The starting design was a nanobody that sat against a helix of its target, a bacterial PemK/MazF family toxin from a type II toxin-antitoxin system.

Target sequence: MRKGTILFHPSFEFTNGEIGRKYLIILNSPVIKNLEPYLFCKTTSQSQNKPQTPGCHAEKNLYCIDAKFDFFLKKTWVQFFEIYEANYEELIKQHFELGIEVKGELRTETISAIINCIKKSDDVSAYHLSLLK

Starting nanobody: QLQLVESGGGLVQAGGSMRLSCAASGSDFDDVMGWHRQAPGKQRELVAAIFRRLTFYDDSVKGRFTISRDNTKNTVYLQMNSLKVEDTAVYYCAREDFEDADVKYWGQGTQVTVSS

Predicted structure:
Amino acid sequence: MRKGTILFHPSFEFTNGEIGRKYLIILNSPVIKNLEPYLFCKTTSQSQNKPQTPGCHAEKNLYCIDAKFDFFLKKTWVQFFEIYEANYEELIKQHFELGIEVKGELRTETISAIINCIKKSDDVSAYHLSLLK
Amino acid sequence: QLQLVESGGGLVQAGGSMRLSCAASGSDFDDVMGWHRQAPGKQRELVAAIFRRLTFYDDSVKGRFTISRDNTKNTVYLQMNSLKVEDTAVYYCAREDFEDADVKYWGQGTQVTVSS
């Protein structure tokens, strides 16, 4: 897997313990043998209280993908206030046990813009920033 | 390029055992390997998969089938015990590609026939 990979998780467990369906964006391209984790973030198409201008909203930890501009049919916000980690083995386990699957890949321009947006945030750890190369 | 060759199929009586082998050649063996089967008139279905030490089984074969691998021979095995007539199918070795929903590499298949 490489940065810009889109995962669908049918049984994603949210921080509050609720279970739901989510599209996730892979943010980096780790080499499996080096055991660097995959980083990923959630997306949402729920527009309430979201910035409507396409592009980076780093002060809100959001990137807005316009409807039909890329993979998503609806306007979609990449939410990077929370960055998740998993190694390849954990993703394979979730694939067979929970049904996580690859659904597509963002255009190179889109994932590059998302990563540049994340780098402008004051809320992303130095550790995570070091893995976004 | 990855090439997969199945062997070990044949005729066996119900309640019997059989071991299938899949020799892999050409490319990196360190990924998800699986066994699929296709019975006459049915769609191909996943039977078992293995990644390193992780194993996964369809509910219909749990406790009867065991997938294993030998990295020194680049070979994946399917040990099938307590065979049932319903296990009759062509068995295909496959390399799963997690980045692509479609299986990219299939073997030619080996027939397993379970007689009553």

Every structure and outcome here was predicted by computer, and none has been tested in the lab. Residues are numbered sequentially along each chain, without an antibody scheme.

The binder's V32, L46, A49 and F56 gathered around the target's F96, while F51 in CDR2 lay against target Y88, E89 and I92. From CDR3, F98 reached a largely hydrophobic patch that included target M1, L91 and I92. Binder D31 hydrogen-bonded to target Y88, and binder E99 to the backbone of target M1.

The first round made two CDR2 mutations, R52H and L54K. R52 had only grazed the target's I32, and L54 had rested on its E89. After these mutations, the binder likely bound as before. It settled into a different pose, however, with K54 hydrogen-bonding to the backbone of target A67, D70 and F72 and touching L73, while H52 found no lasting partner. The tie therefore said little about the original site, and the starting design remained the current lead.

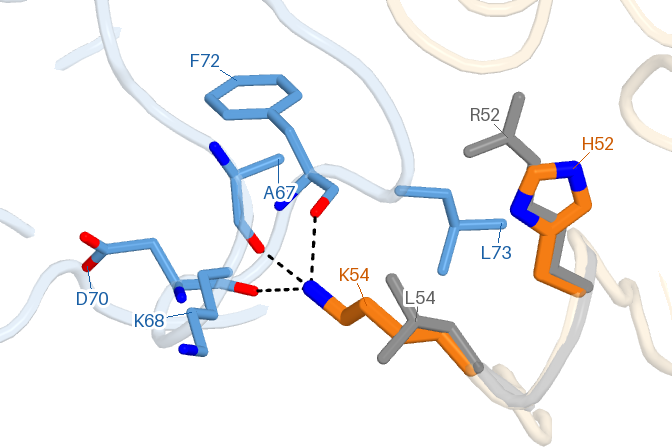
R52H and L54K near target A67, D70, F72 and L73, with the old binder laid onto the new pose, old side chains in gray, new ones in orange and target residues in blue. Dashes in these pictures mark polar contacts in a single prediction; some don't hold up in repeat predictions, and the text doesn't count them.

Round two tried A101L in CDR3, where the alanine had made no consistent contact. Here, predicted binding to the target got better. The leucine nestled against target M1, H95, I100 and V102. Nearby, binder E96 gained a hydrogen bond to target H95, and binder F98 traded target H95 for Y38. The longer side chain probably covered a greasy patch that alanine could not reach. This design became the current lead.

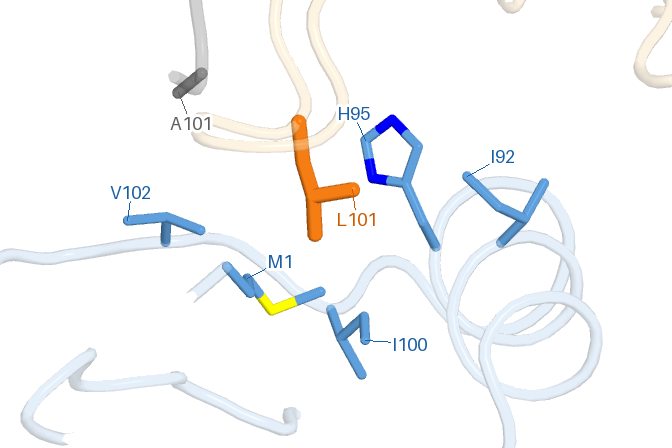
A101L among target M1, H95, I100 and V102, with the old binder laid onto the new pose.

Round three made F98H, replacing a ring that touched target M1, Y38, Y88, L91 and I92. Predicted binding afterward was about the same. The histidine kept Y88, picked up target I32 and formed a backbone-to-backbone hydrogen bond with M1, while binder L101 let go of target I100. The new contacts may have offset the lost packing. The mutation was not kept.

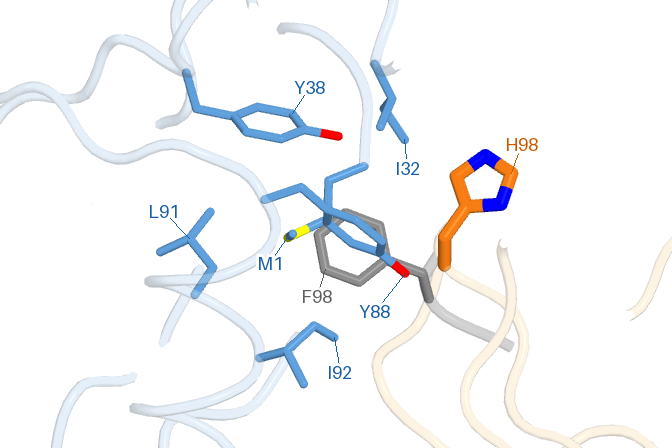
F98H with target M1, I32, Y38, Y88, L91 and I92.

Round four paired R52Q with L101I. In the current lead, R52 formed a salt bridge with target E89, and L101 lay on target M1, H95, I100 and V102. After this pair, the binder likely bound far more loosely, and it could not be placed reliably on the target. Isoleucine branches closer to the backbone than leucine and may have fitted poorly, but its effect could not be separated from the loss of arginine.

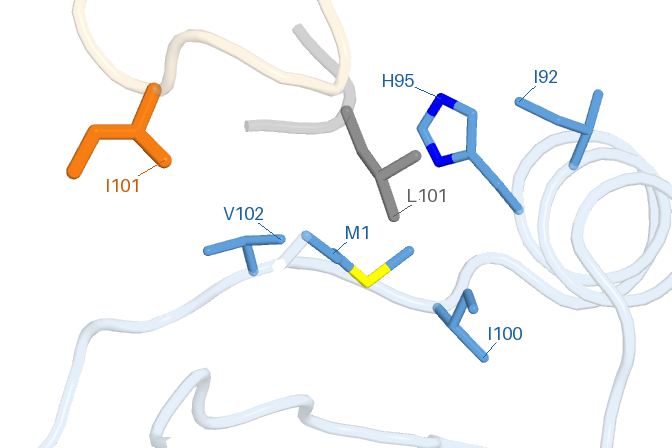
L101I near target M1, H95, I100 and V102, with the variant laid onto the earlier pose.

Round five combined F98Y and E99D. F98 had occupied the patch around target L91, while E99 had hydrogen-bonded to the backbone of target M1 and formed a salt bridge with R2. With these mutations, predicted binding got much worse, and no trustworthy pose emerged. An added hydroxyl and a shorter acid are modest changes, but either might have upset the fit of CDR3.

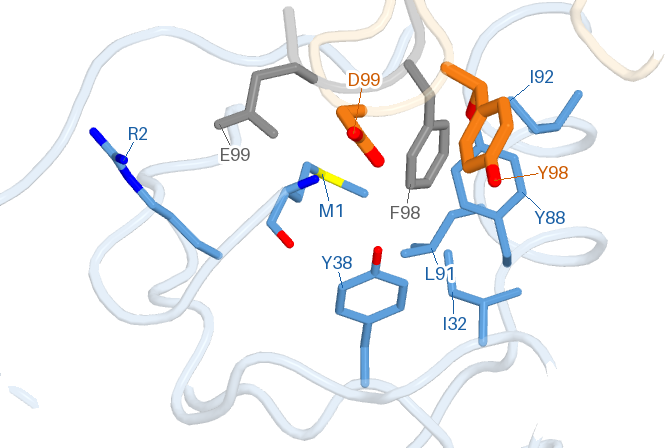
F98Y and E99D with target M1, R2, Y38, Y88 and L91.

Round six brought F51G and L101V. F51 had leaned on target Y88, E89 and I92, and L101 on the patch around target V102. Binding after the two was predicted to be far weaker. The pose was too uncertain to read, though both mutations removed hydrophobic bulk, a plausible cost on this surface.

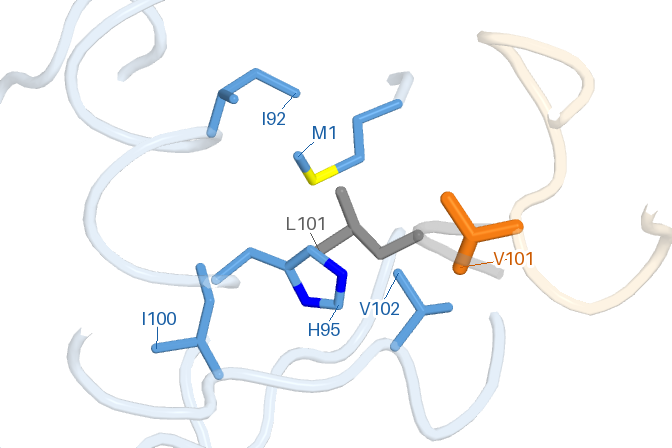
L101V near target M1, H95, I100 and V102, with the variant laid onto the earlier pose.

Round seven made R52K alone, changing the arginine that paired with target E89. Afterward, the binder likely bound about as tightly as before. The lysine kept the positive charge but held no steady contact, suggesting that this salt bridge contributed little. The current lead stayed in place.

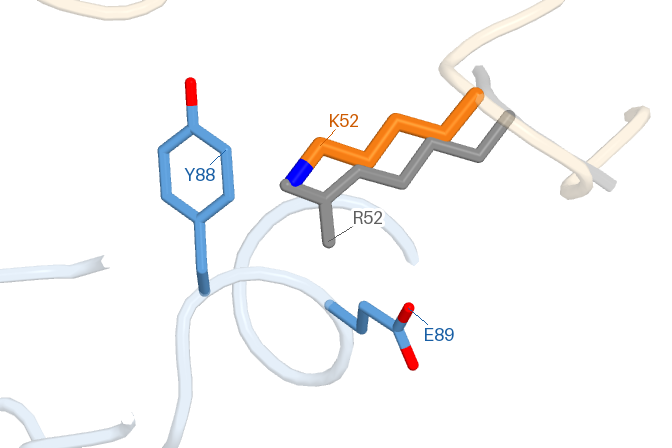
R52K beside target Y88 and E89.

Round eight turned to CDR1 with D30E, at an aspartate that had just brushed target Y88. In this case, predicted binding stayed roughly where it was. Despite its extra reach, the glutamate found no stable partner, as might be expected at the rim of an interface. It was not carried forward.

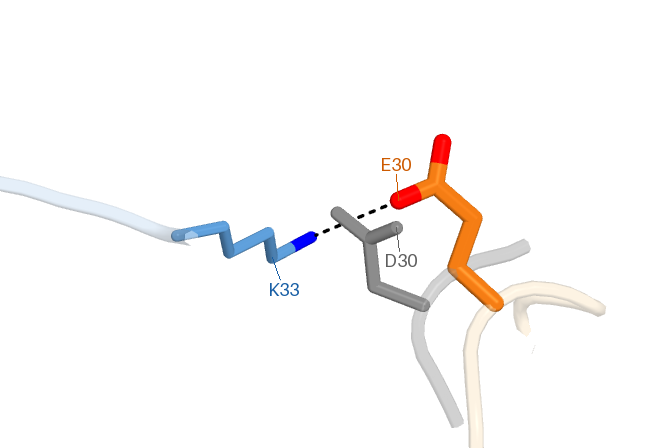
D30E near target K33.

Round nine joined L54R to F98L. L54 had touched target E89, and F98 had touched target M1, Y38, Y88, L91 and I92. Computed binding after these mutations was much weaker, with no dependable pose. Arginine could in principle pair with E89, and leucine is still hydrophobic, so reasonable chemistry on paper was not enough. Which mutation did the harm was unclear.

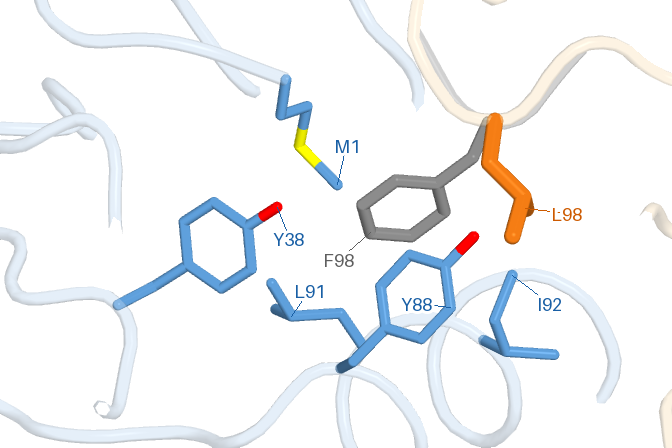
F98L near target M1, Y38, Y88, L91 and I92, with the variant laid onto the earlier pose.

Round ten combined A49Y with F98L. The small A49 had sat against target F96, and F98 in its patch around target L91. After this change, the binder likely bound far more loosely, and its position was unresolved. Tyrosine may have crowded the cluster around F96, although the leucine could also have been responsible.

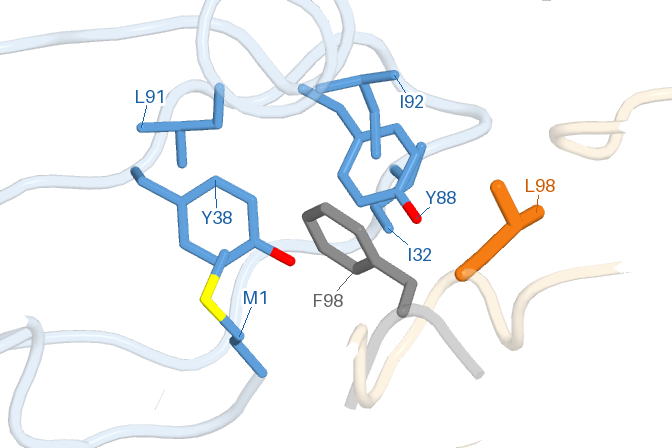
F98L with target M1, I32, Y38, Y88, L91 and I92.

Round eleven tried F51L and L101Y, removing a ring that lay on target Y88, E89 and I92 and adding one where leucine met target M1, H95, I100 and V102. For this exchange, predicted binding got much worse. No convincing pose was available to explain it, but shape may matter as much as greasiness at one or both sites.

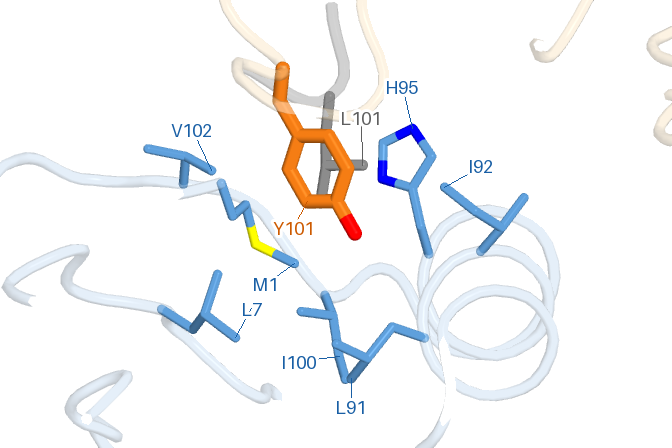
L101Y among target M1, L7, L91, H95, I100 and V102.

Round twelve made V32I and L54M. In the current lead, V32 touched target F96 and L54 touched target E89. Binding after this pair was predicted to be much stronger. The binder's new I32 spanned target I92 and F96, M54 stayed on E89, and binder F56 lost a contact with I92. Isoleucine's extra carbon may have filled a gap along the helix, but neither mutation was tested alone. Both joined A101L in the current lead.

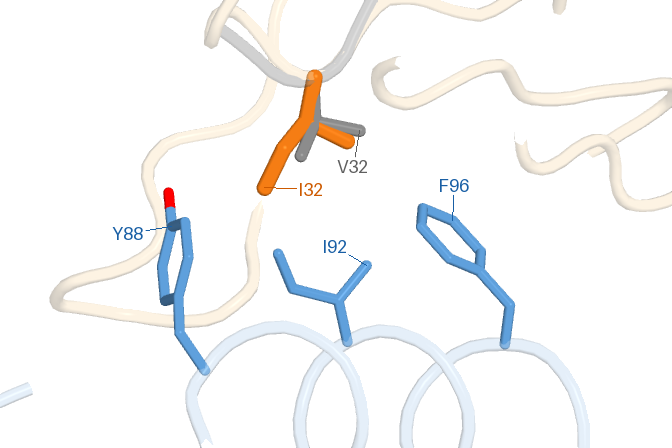
V32I beside target Y88, I92 and F96.

Round thirteen put F98L together with E99D. F98 had covered the patch around target L91, and E99 had held target M1 and R2. After these mutations, the binder likely bound much more loosely. L98 reached only target I92, and D99 kept the hydrogen bond to M1 but lost the salt bridge to R2. Elsewhere, binder R52 and L101 parted from target E89 and I100 respectively, while F56 regained target I92. Thinner packing, the missing charge pair with R2, or both probably explained the drop.

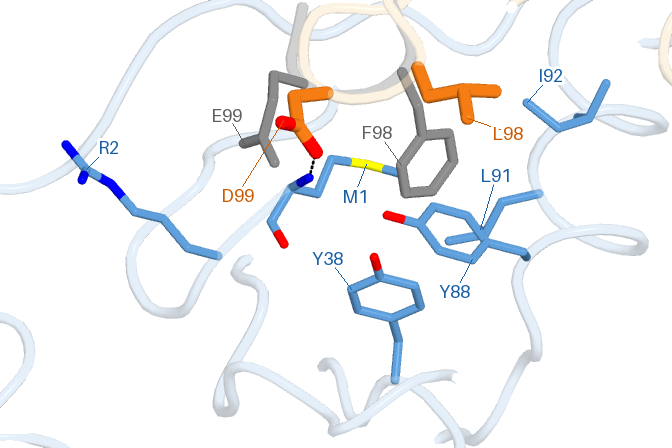
F98L and E99D with target M1, R2, Y38, Y88, L91 and I92.

Round fourteen paired D30G with F56V. D30 had skimmed target Y88, while F56 had stretched across target K93, F96 and E97. This time, predicted binding got worse. G30 made no lasting contact, and V56 retained only F96. Binder M54 spread onto target I92 and K93, and binder R52 lost its salt bridge. Losing the broad ring seems the likelier cause, though glycine could also have loosened CDR1.

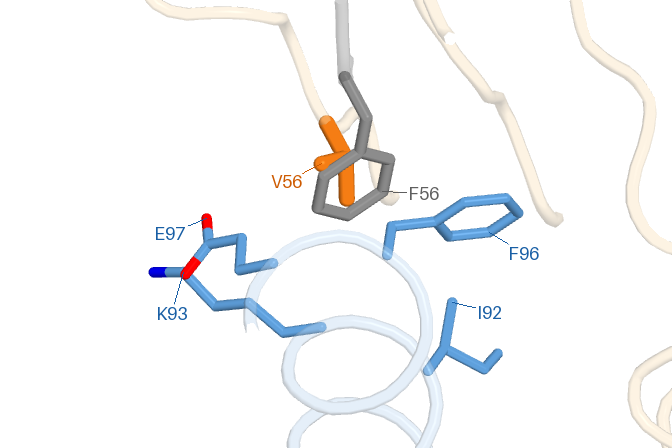
F56V beside target I92, K93, F96 and E97.

Round fifteen made E96Y and F98Q. Binder E96 had hydrogen-bonded to target H95 and rested on H95 and F96, while F98 had filled its usual patch around target L91. Modelled binding afterward was about the same. Y96 touched only target F96, and Q98 formed a hydrogen bond to target K33 and a backbone hydrogen bond with Y88. Binder D100 picked up target V102, and L101 exchanged target M1 and I100 for I92. New polar contacts may have balanced the lost packing, and the current lead was unchanged.

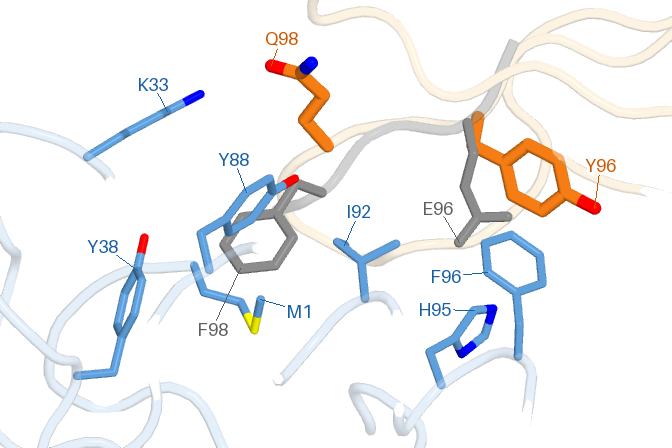
E96Y and F98Q with target K33, Y88, I92, H95 and F96.

The best design overall came from round twelve and carried V32I, L54M and A101L. It was predicted to bind far better than the start, with moderate confidence in its modelled interface.

Final nanobody: QLQLVESGGGLVQAGGSMRLSCAASGSDFDDIMGWHRQAPGKQRELVAAIFRRMTFYDDSVKGRFTISRDNTKNTVYLQMNSLKVEDTAVYYCAREDFEDLDVKYWGQGTQVTVSS

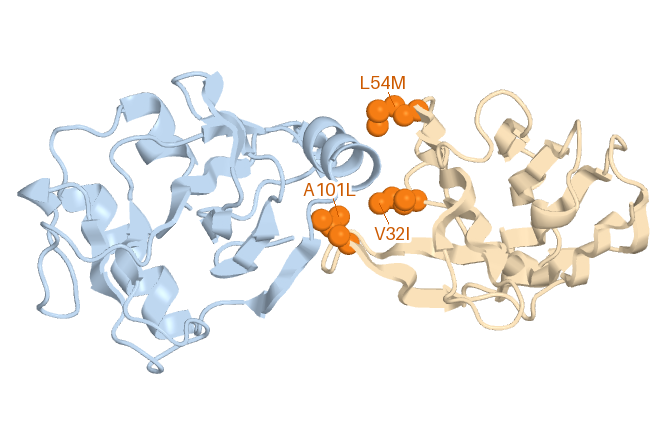
The whole final complex, with the target in pale blue, the binder in pale orange and the side chains that differ from the start as orange spheres.

For this target, the predictions favor well-fitted hydrophobic side chains along the helix from Y88 to E97 and on the neighboring patch of M1, I100 and V102. On the binder, the clearest case is leucine at 101, the only gain traced to a single mutation. Isoleucine at 32 and methionine at 54 are favored as a pair. Phenylalanines at 51 and 56, a small residue at 49 and a glutamate at 99 that reaches target R2 look worth keeping, though that evidence came from double mutations.

Binder position 98 suited phenylalanine, but also accepted histidine or, alongside E96Y, glutamine, each with new hydrogen bonds. Positions 30 and 52 tolerated swaps that kept their charge. The predictions argue against the combinations that put leucine or tyrosine at 98, shortened E99, removed the ring at 51 or 56, or replaced L101, even with another hydrophobic residue.